# Fitting an antibody to the DjlA N-terminal domain

A glutamate sits on a helix between two tyrosines, offering a charged hydrogen-bond acceptor amid broad aromatic surfaces. It marks the center of this site on the target, a co-chaperone DjlA N-terminal domain-containing protein from an unclassified Okeania.

Target sequence: MNLVSVNNIIQLAALASVVDGHASDQEKNLIVEMGSDLLNTPQEQVRKILDRCIETFENQGFANHSEAALHSGLDALRSLDPSQKHLAFYICEKVIYQDGIESGEIEFIQQLDQLDRTAFS

Starting antibody Fv: VH: QVQLVQSGAEVKKPGASVKVSCKASGYTFTLFYINWMRQAPGQGLEWMGWIDPGDGETTYADKFQGRVTFTLDTSISTAYMELSRLRSDDTAVYYCARSWPGVLPRLFHYWGQGTLVTVSS VL: DVVMTQSPLSLPVTLGQPASISCRSSQSLVYLANDNLLHWYLQKPGQSPQLLIYLASNRASGVPDRFSGSGSGTDFTLKISRVEAEDVGVYYCMQSFETPFTFGQGTKLEIK

This is the structural model for those sequences.
């Protein structure tokens, strides 16, 4: 998988981890493990991408489900093919399930998926 | 609080149709699938299909294809299941349940209370 | 269609004793990396089914920790470490790996 696609998938996972406030170490470790395995990318490289994305999103205040957070998610999805989008959403869903099946982030991720499907057919 | 409220029990004759409603509240109706299951007296559960309230797309289990129709009224957050050409073995409790769409597995955390449909001559 | 097979179908248990329910699928339920698309429901008498365990081993919110799920691939187990009177009902496993989603036949747990 090319580095641009890896960056965009990890960006989406980072967004899912910060959308409810703060990305926990447990969530970060999960993203690194799954990203490395599913994207065939060294863990250290995935962690580097992830840490940069989280720092950027925290500095921009994305924790409150802002319009900017949705726009960032749509931009990342835009360059992915259907199989890459599948992997991205799978990782996001795993992050969300760490907080339980009734996490408020479910609606954010579903809204993002619906917007992408209608905007980029 | 997520809630699914179904219409009341129905008694029908063979050859008739029945339409069961499922009114949703406590969440954004268009973001989640509505599934329909049934349970004959003393028997197990059987999945009949689902509808996506976002775009109205339906999937029916092959067993029910051609006899069941799922519809929506999004203005009142209500899903409908209509089963035609009723037979005595269609006697069952019919349930609606919400599922999470997307890439992760779909599961039924919230169920309606059930609607008994009795088909007798 | 994926066939789900439960055993036993009837499970009388003495209060305070453990219970164990087996569920087998006709094909592997492993999705991508190690997610087993197998869920457990309890239907108490006169009620709708309620979710107990999702993705083979995760307890749903509000489910007591005496319930646990395990297994992978085609073989799954639900365990109750100490059965209480409120645990009476019918237990179903369900696969969500492919449509049509299919349930096991149910295991009726009774207090003897």
């Amino acid at each position: 998988m090319n580095l641009v696609s890896v960056n965009n998938i990890i960006q989406l996972a980072a967004l899912a981890s910060v959308v409810d406030g703060h990305a926990s170490d447990q969530e970060k470790n999960l993203i690194v493990e799954m990203g490395s395995d599913l994207l065939n990318t060294p863990q250290e490289q995935v962690r580097k991408i992830l840490d940069r994305c989280i720092e950027t999103f925290e500095n921009q205040g994305f924790a409150n489900h802002s319009e900017a957070a949705l726009h960032s998610g749509l931009d990342a999805l835009r360059s992915l093919d259907p199989s890459q989008k599948h992997l991205a959403f799978y990782i996001c869903e795993k992050v969300i399930y760490q907080d339980g099946i009734e996490s408020g982030e479910i609606e954010f991720i579903q809204q993002l998926d619906q917007l992408d499907r209608t905007a980029f057919s | 609080q997520v809630q699914l409220v179904q219409s009341g029990a129905e008694v029908k004759k063979p050859g008739a149709s029945v339409k069961v409603s499922c009114k949703a509240s406590g969440y954004t109706f268009t973001l989640f699938y509505i599934n329909w299951m049934r349970q004959a007296p003393g028997q197990g559960l059987e999945w009949m299909g689902w509808i996506d309230p976002g775009d109205g797309e339906t999937t029916y289990a092959d067993k029910f294809q051609g006899r069941v129709t799922f519809t929506l009224d999004t203005s009142i957050s209500t899903a409908y299941m209509e089963l035609s050409r009723l037979r005595s073995d269609d006697t069952a409790v019919y349930y609606c349940a919400r599922s999470w769409p997307g890439v992760l597995p779909r599961l039924f955390h919230y169920w309606g209370q059930g609607t008994l449909v009795t088909v007798s001559s | 269609d994926v066939v789900m097979t439960q055993s036993p179908l009837s499970l009388p248990v003495t209060l305070g004793q453990p219970a164990s329910i087996s569920c087998r699928s006709s094909q592997s339920l492993v999705y991508l990396a190690n997610d087993n698309l197998l869920h457990w429901y309890l239907q108490k008498p006169g009620q709708s089914p309620q979710l107990l365990i999702y993705l083979a081993s995760n307890r749903a919110s509000g489910v007591p920790d005496r319930f646990s799920g395990s297994g992978s691939g085609t073989d799954f187990t639900l365990k109750i470490s100490r059965v209480e009177a409120e645990d009476v009902g019918v237990y179903y496993c369900m696969q969500s790996f492919e449509t049509p989603f299919t349930f096991g036949q149910g295991t009726k747990l009774e207090i003897k």

Residues are numbered sequentially along each chain, without an antibody numbering scheme. All structures and changes in binding come from computation, not from laboratory measurement.

In the starting model, the backbone of CDR-H3 hydrogen-bonds to that glutamate, Glu93, while VL helps cover the flanking Tyr90 and Tyr97. CDR-H1 lies along a helical stretch of the target from Ile106 to Gln114. Each variant is compared with its parent, the best design so far.

## 1. VH Leu31 to Pro

Mutating VH Leu31 to Pro in CDR-H1 decreases predicted affinity. The leucine rests against target Glu107, Gln110, Gln111 and Gln114, polar residues whose methylene groups still offer a packing surface. Proline has less reach and constrains the backbone, but either explanation is tentative because the variant cannot be placed reliably.

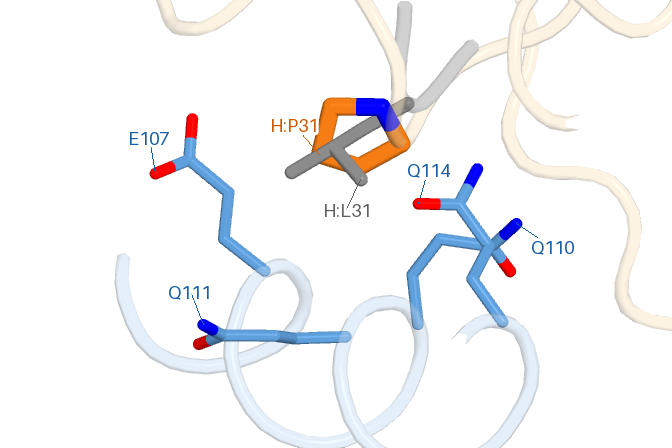
VH Leu31 to Pro, with the old side chain gray, the new one orange, and target Glu107, Gln110, Gln111 and Gln114 blue. Each close-up shows one of several predicted models, with close polar atoms joined by dashes; the text goes by what most predictions agree on, which may be fewer bonds.

## 2. VL Leu32 to Glu

In CDR-L1, VL Leu32 to Glu is computed to be unfavorable. The parent's leucine lies against target Tyr90, while the variant's arrangement is uncertain. A carboxylate is costly to strip of water, which may make it a poor substitute beside an aromatic ring.

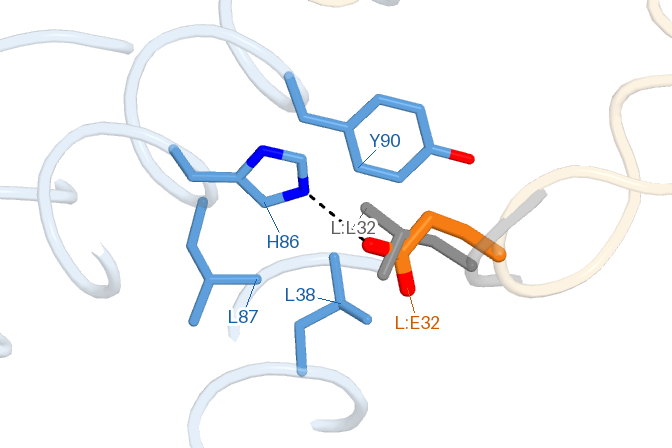
VL Leu32 to Glu, with target Leu38, His86, Leu87 and Tyr90.

## 3. VH Val103 to Tyr

VH Val103 to Tyr leaves computed binding about the same, so the parent stays. This CDR-H3 residue loses contact with target Tyr90 but still meets His86 and Phe89. Its backbone hydrogen bond to Glu93 survives, suggesting that a larger side chain is tolerated while that bond holds.

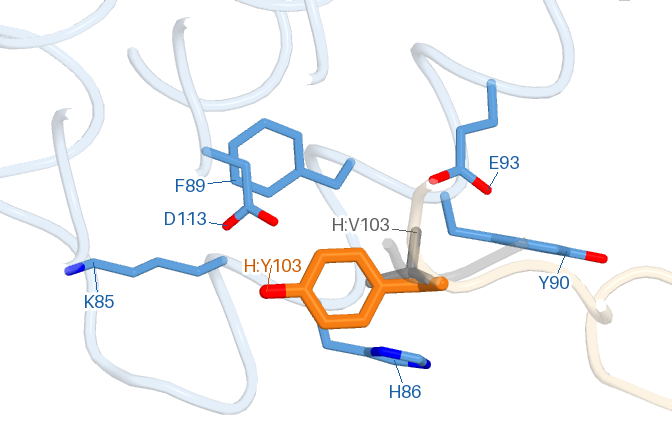
VH Val103 to Tyr, with target His86, Phe89, Tyr90 and Glu93.

## 4. VH Leu31 to Lys, Pro101 to Arg and Val103 to Gly

Combining VH Leu31 to Lys, Pro101 to Arg and Val103 to Gly is predicted to diminish binding sharply. The original residues supply packing around target Gln110 and Tyr90. Disturbing both patches may be too much, but no dependable structure emerges and the loss cannot be assigned to one mutation.

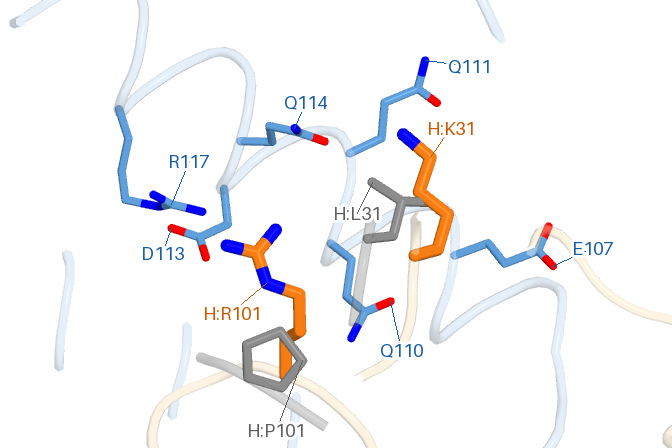
VH Leu31 to Lys and Pro101 to Arg, with target Glu107, Gln110, Gln114 and Arg117.

## 5. VH Leu31 to Val

VH Leu31 to Val is expected to hurt binding. The model is too uncertain to show what becomes of the contacts from target Glu107 to Gln114. Valine is hydrophobic but shorter and branched nearer the backbone, so this result, like proline's, suggests that leucine's shape matters.

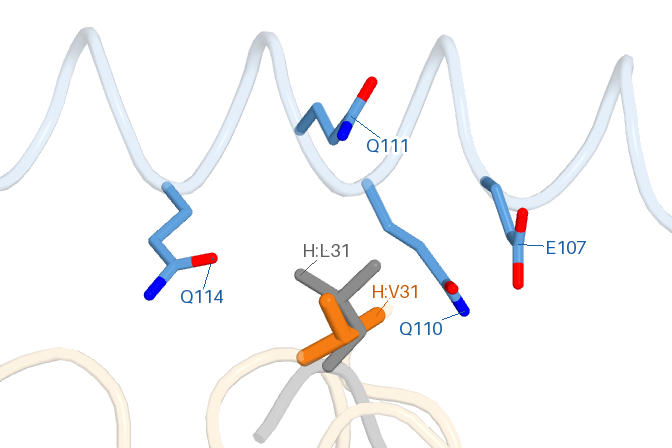
VH Leu31 to Val, with target Glu107, Gln110, Gln111 and Gln114.

## 6. VH Pro101 to Lys

With VH Pro101 to Lys in CDR-H3, computed binding goes up, and this variant becomes the parent. Lysine keeps proline's packing against target Gln110, adds a backbone hydrogen bond there, and hydrogen-bonds to Gln114. VH Leu104 also gains contact with target Lys94.

These gains apparently outweigh the nearby positive charge of target Arg117, along with the loss of VH Thr30's backbone bond to Gln114 and VH Val103's contact with Phe89.

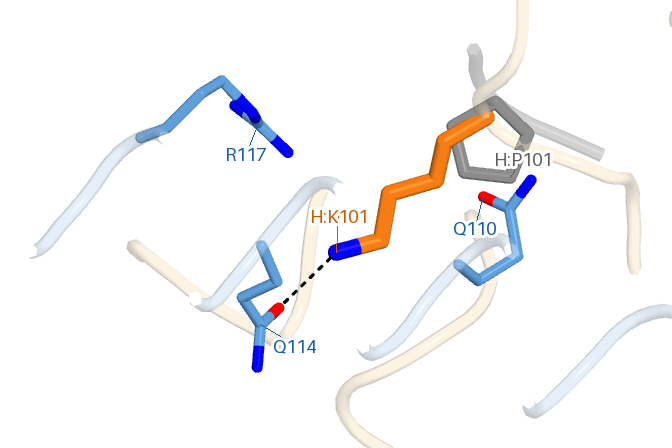
VH Pro101 to Lys, with target Gln110, Gln114 and Arg117.

## 7. VH Pro105 to Leu

VH Pro105 to Leu, also in CDR-H3, is predicted to boost binding and is carried forward. Proline only grazes target Glu93, whereas leucine reaches Ile101 in a target loop, plausibly burying more hydrophobic surface. VH Trp100 trades target Ile101 for Gln110, and VH Leu31 gains a backbone hydrogen bond to that glutamine.

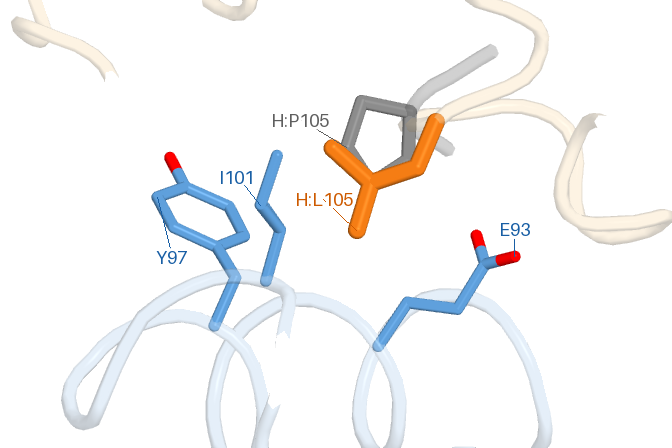
VH Pro105 to Leu, with target Glu93, Tyr97 and Ile101.

## 8. VH Lys101 to Glu and Gly102 to Ser, VL Tyr54 to His

Together, VH Lys101 to Glu, VH Gly102 to Ser and VL Tyr54 to His greatly decrease predicted affinity. In the parent, the lysine bonds to target Gln114, the glycine's backbone bonds to Glu93, and the framework tyrosine covers Ile101. Glutamate might seem a natural partner for target Arg117, but without a trustworthy model or separate variants, its own effect is unknown.

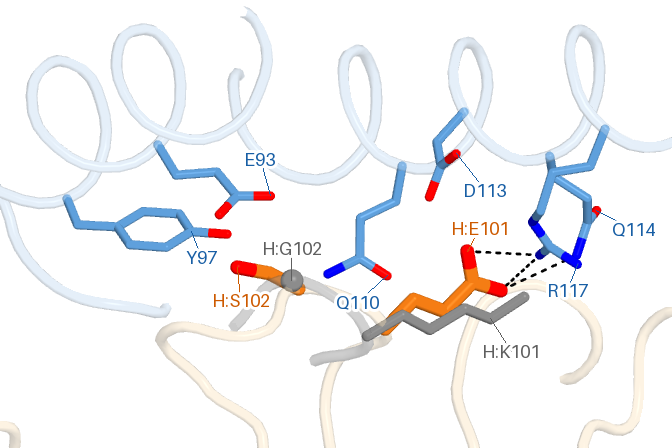
VH Lys101 to Glu and Gly102 to Ser, with target Glu93, Gln110, Gln114 and Arg117.

## 9. VL Tyr31 to Lys

Changing VL Tyr31 to Lys in CDR-L1 makes computed binding go down. Tyrosine both hydrogen-bonds to target His86 and leans on Tyr90, while lysine merely brushes Tyr90. A rigid ring with a polar tip seems to suit this spot better than a flexible, charged chain.

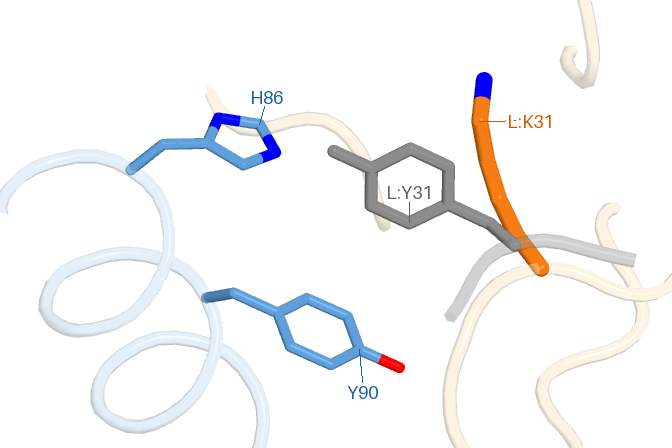
VL Tyr31 to Lys, with target His86 and Tyr90.

## 10. VH Leu104 to Thr

VH Leu104 to Thr is computed to be unfavorable. From CDR-H3, leucine spans target Tyr90, Glu93, Lys94 and Tyr97. Threonine keeps the backbone bond to Glu93 and adds a side-chain bond, but its packing shrinks to Tyr90. The new hydrogen bond probably does not repay the lost coverage.

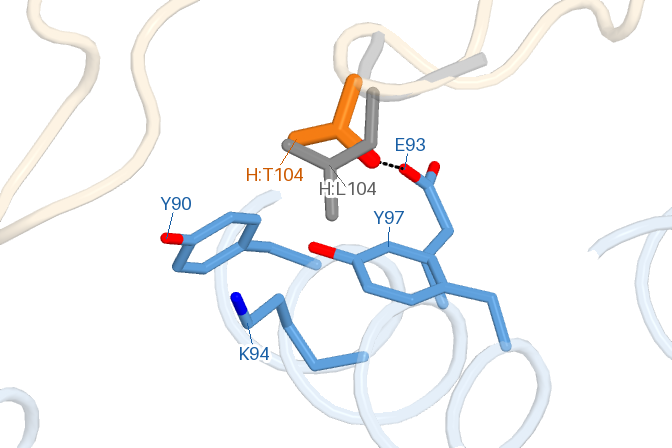
VH Leu104 to Thr, with target Tyr90, Glu93, Lys94 and Tyr97.

## 11. VH Val103 to Arg

VH Val103 to Arg is predicted to diminish binding. Packing against target His86 and the backbone bond to Glu93 both disappear, and arginine forms no salt bridge with the glutamate in return. The tolerated tyrosine keeps both interactions, which may explain the difference.

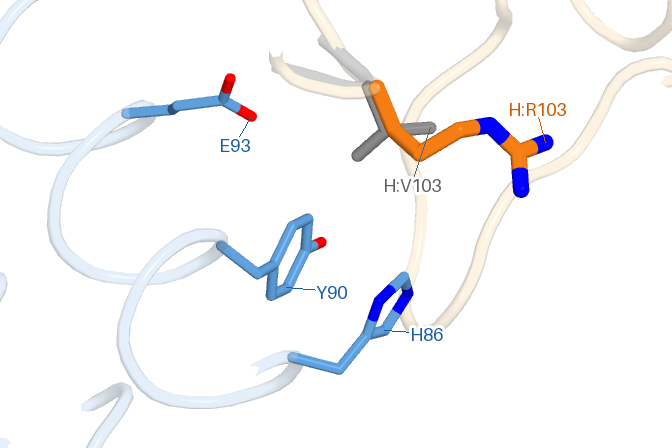
VH Val103 to Arg, with target His86, Tyr90 and Glu93.

## 12. VL Asn34 to Gly

Mutating VL Asn34 to Gly increases predicted affinity, giving a new parent. Asparagine has no consistent target contact and glycine only skims target Tyr90, so direct contacts do not explain the gain. Glycine may let CDR-L1 bend more comfortably. Elsewhere, VH Trp100 gains packing against target Ile109, and VH His109 against target Glu102.

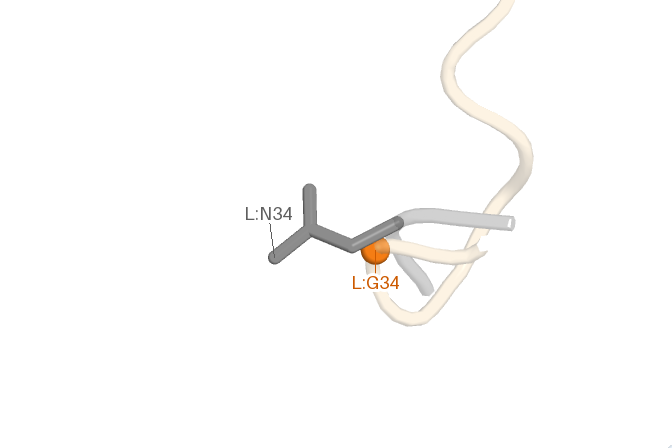
VL Asn34 to Gly, with no target residue near enough to be drawn.

## 13. VH Leu104 to His and His109 to Ile, VL Ser61 to Lys

The combination of VH Leu104 to His, VH His109 to Ile and VL Ser61 to Lys is expected to hurt binding. The new histidine keeps leucine's contacts and adds a hydrogen bond to target Glu93, but VH Trp100 loses its own bond there. Isoleucine still touches target Glu102 but cannot replace histidine's hydrogen bond. VL position 61, in CDR-L2, remains peripheral. The lost bonds may contribute, though no single cause is isolated.

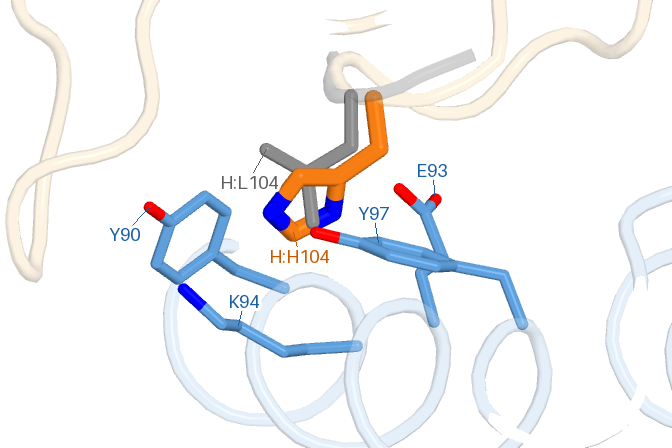
VH Leu104 to His, with target Tyr90, Glu93, Lys94 and Tyr97.

## 14. VH Leu105 to Lys

With VH Leu105 to Lys, computed binding goes down steeply. Lysine retains contact with target Ile101, bonds to its backbone and reaches Tyr97. However, the position's backbone bond to target Glu93 is lost, as is VH Trp100's bond to that glutamate. These losses and the cost of partly burying a charge may outweigh the gains, which include a salt bridge from VH Arg98 to target Glu102.

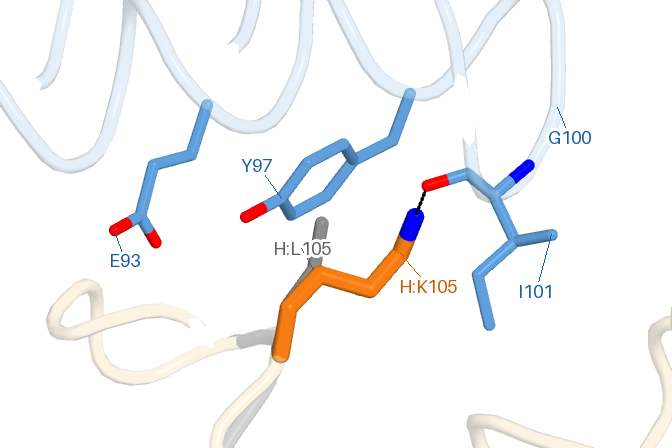
VH Leu105 to Lys, with target Glu93, Tyr97, Gly100 and Ile101.

## 15. VH Trp100 to Asn, VL Ala33 to Phe and Thr99 to Val

VH Trp100 to Asn, VL Ala33 to Phe and VL Thr99 to Val are jointly computed to be favorable, and all are kept. In CDR-L1, alanine touches target Leu38 and Tyr90. Phenylalanine gives up Leu38, retains the packing and backbone bond at Tyr90, and extends to target Glu33, Met34, Asp37 and Lys94.

In CDR-H3, asparagine surrenders tryptophan's broad packing and its bond to target Glu93. VL position 99, in CDR-L3, has no stable target contact before or after. Phenylalanine's wider footprint is a plausible explanation, but the mutations are not tested separately.

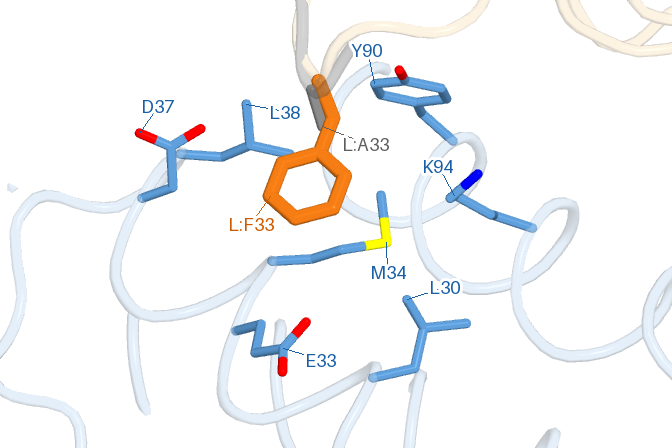
VL Ala33 to Phe, with target Glu33, Met34, Asp37, Leu38, Tyr90 and Lys94.

## The resulting design and what the target favors

Variant 15 is the best overall, with predicted binding far better than that of the starting design. It carries VH Asn100, Lys101 and Leu105, with VL Phe33, Gly34 and Val99.

Final sequence: VH: QVQLVQSGAEVKKPGASVKVSCKASGYTFTLFYINWMRQAPGQGLEWMGWIDPGDGETTYADKFQGRVTFTLDTSISTAYMELSRLRSDDTAVYYCARSNKGVLLRLFHYWGQGTLVTVSS VL: DVVMTQSPLSLPVTLGQPASISCRSSQSLVYLFGDNLLHWYLQKPGQSPQLLIYLASNRASGVPDRFSGSGSGTDFTLKISRVEAEDVGVYYCMQSFEVPFTFGQGTKLEIK

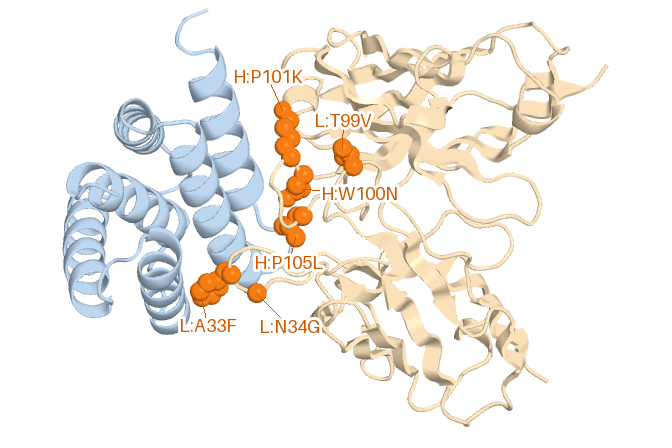
The whole final complex, with the target pale blue, the binder pale orange and side chains that differ from the start as orange spheres.

The predictions favor a CDR-H3 that offers its backbone to target Glu93 at VH positions 103 to 105, with leucines at 104 and 105 covering the surface from Tyr90 to Ile101. VH position 103 accepts valine or tyrosine. Around target Tyr90, they favor aromatic and hydrophobic side chains: VL Tyr31, Leu32 and, less certainly, Phe33, followed by glycine.

At the edges, the favored design lays VH Leu31 against the target's glutamine-rich helix, hydrogen-bonds VH His109 and Tyr110 to target Glu102, and pairs VL Asp35 with target Lys94. Lysine is preferred to proline at VH 101, though its initial hydrogen bonds are absent from the final model, where nearby target Arg117 pairs with VH Asp52 and Asp55.

The predictions argue against shortening VH Leu31 or Leu104, and against the charged replacements tried at VL 31 and 32 and VH 103 and 105. An added polar contact is not expected to help when it costs the central packing or the backbone bonds to target Glu93.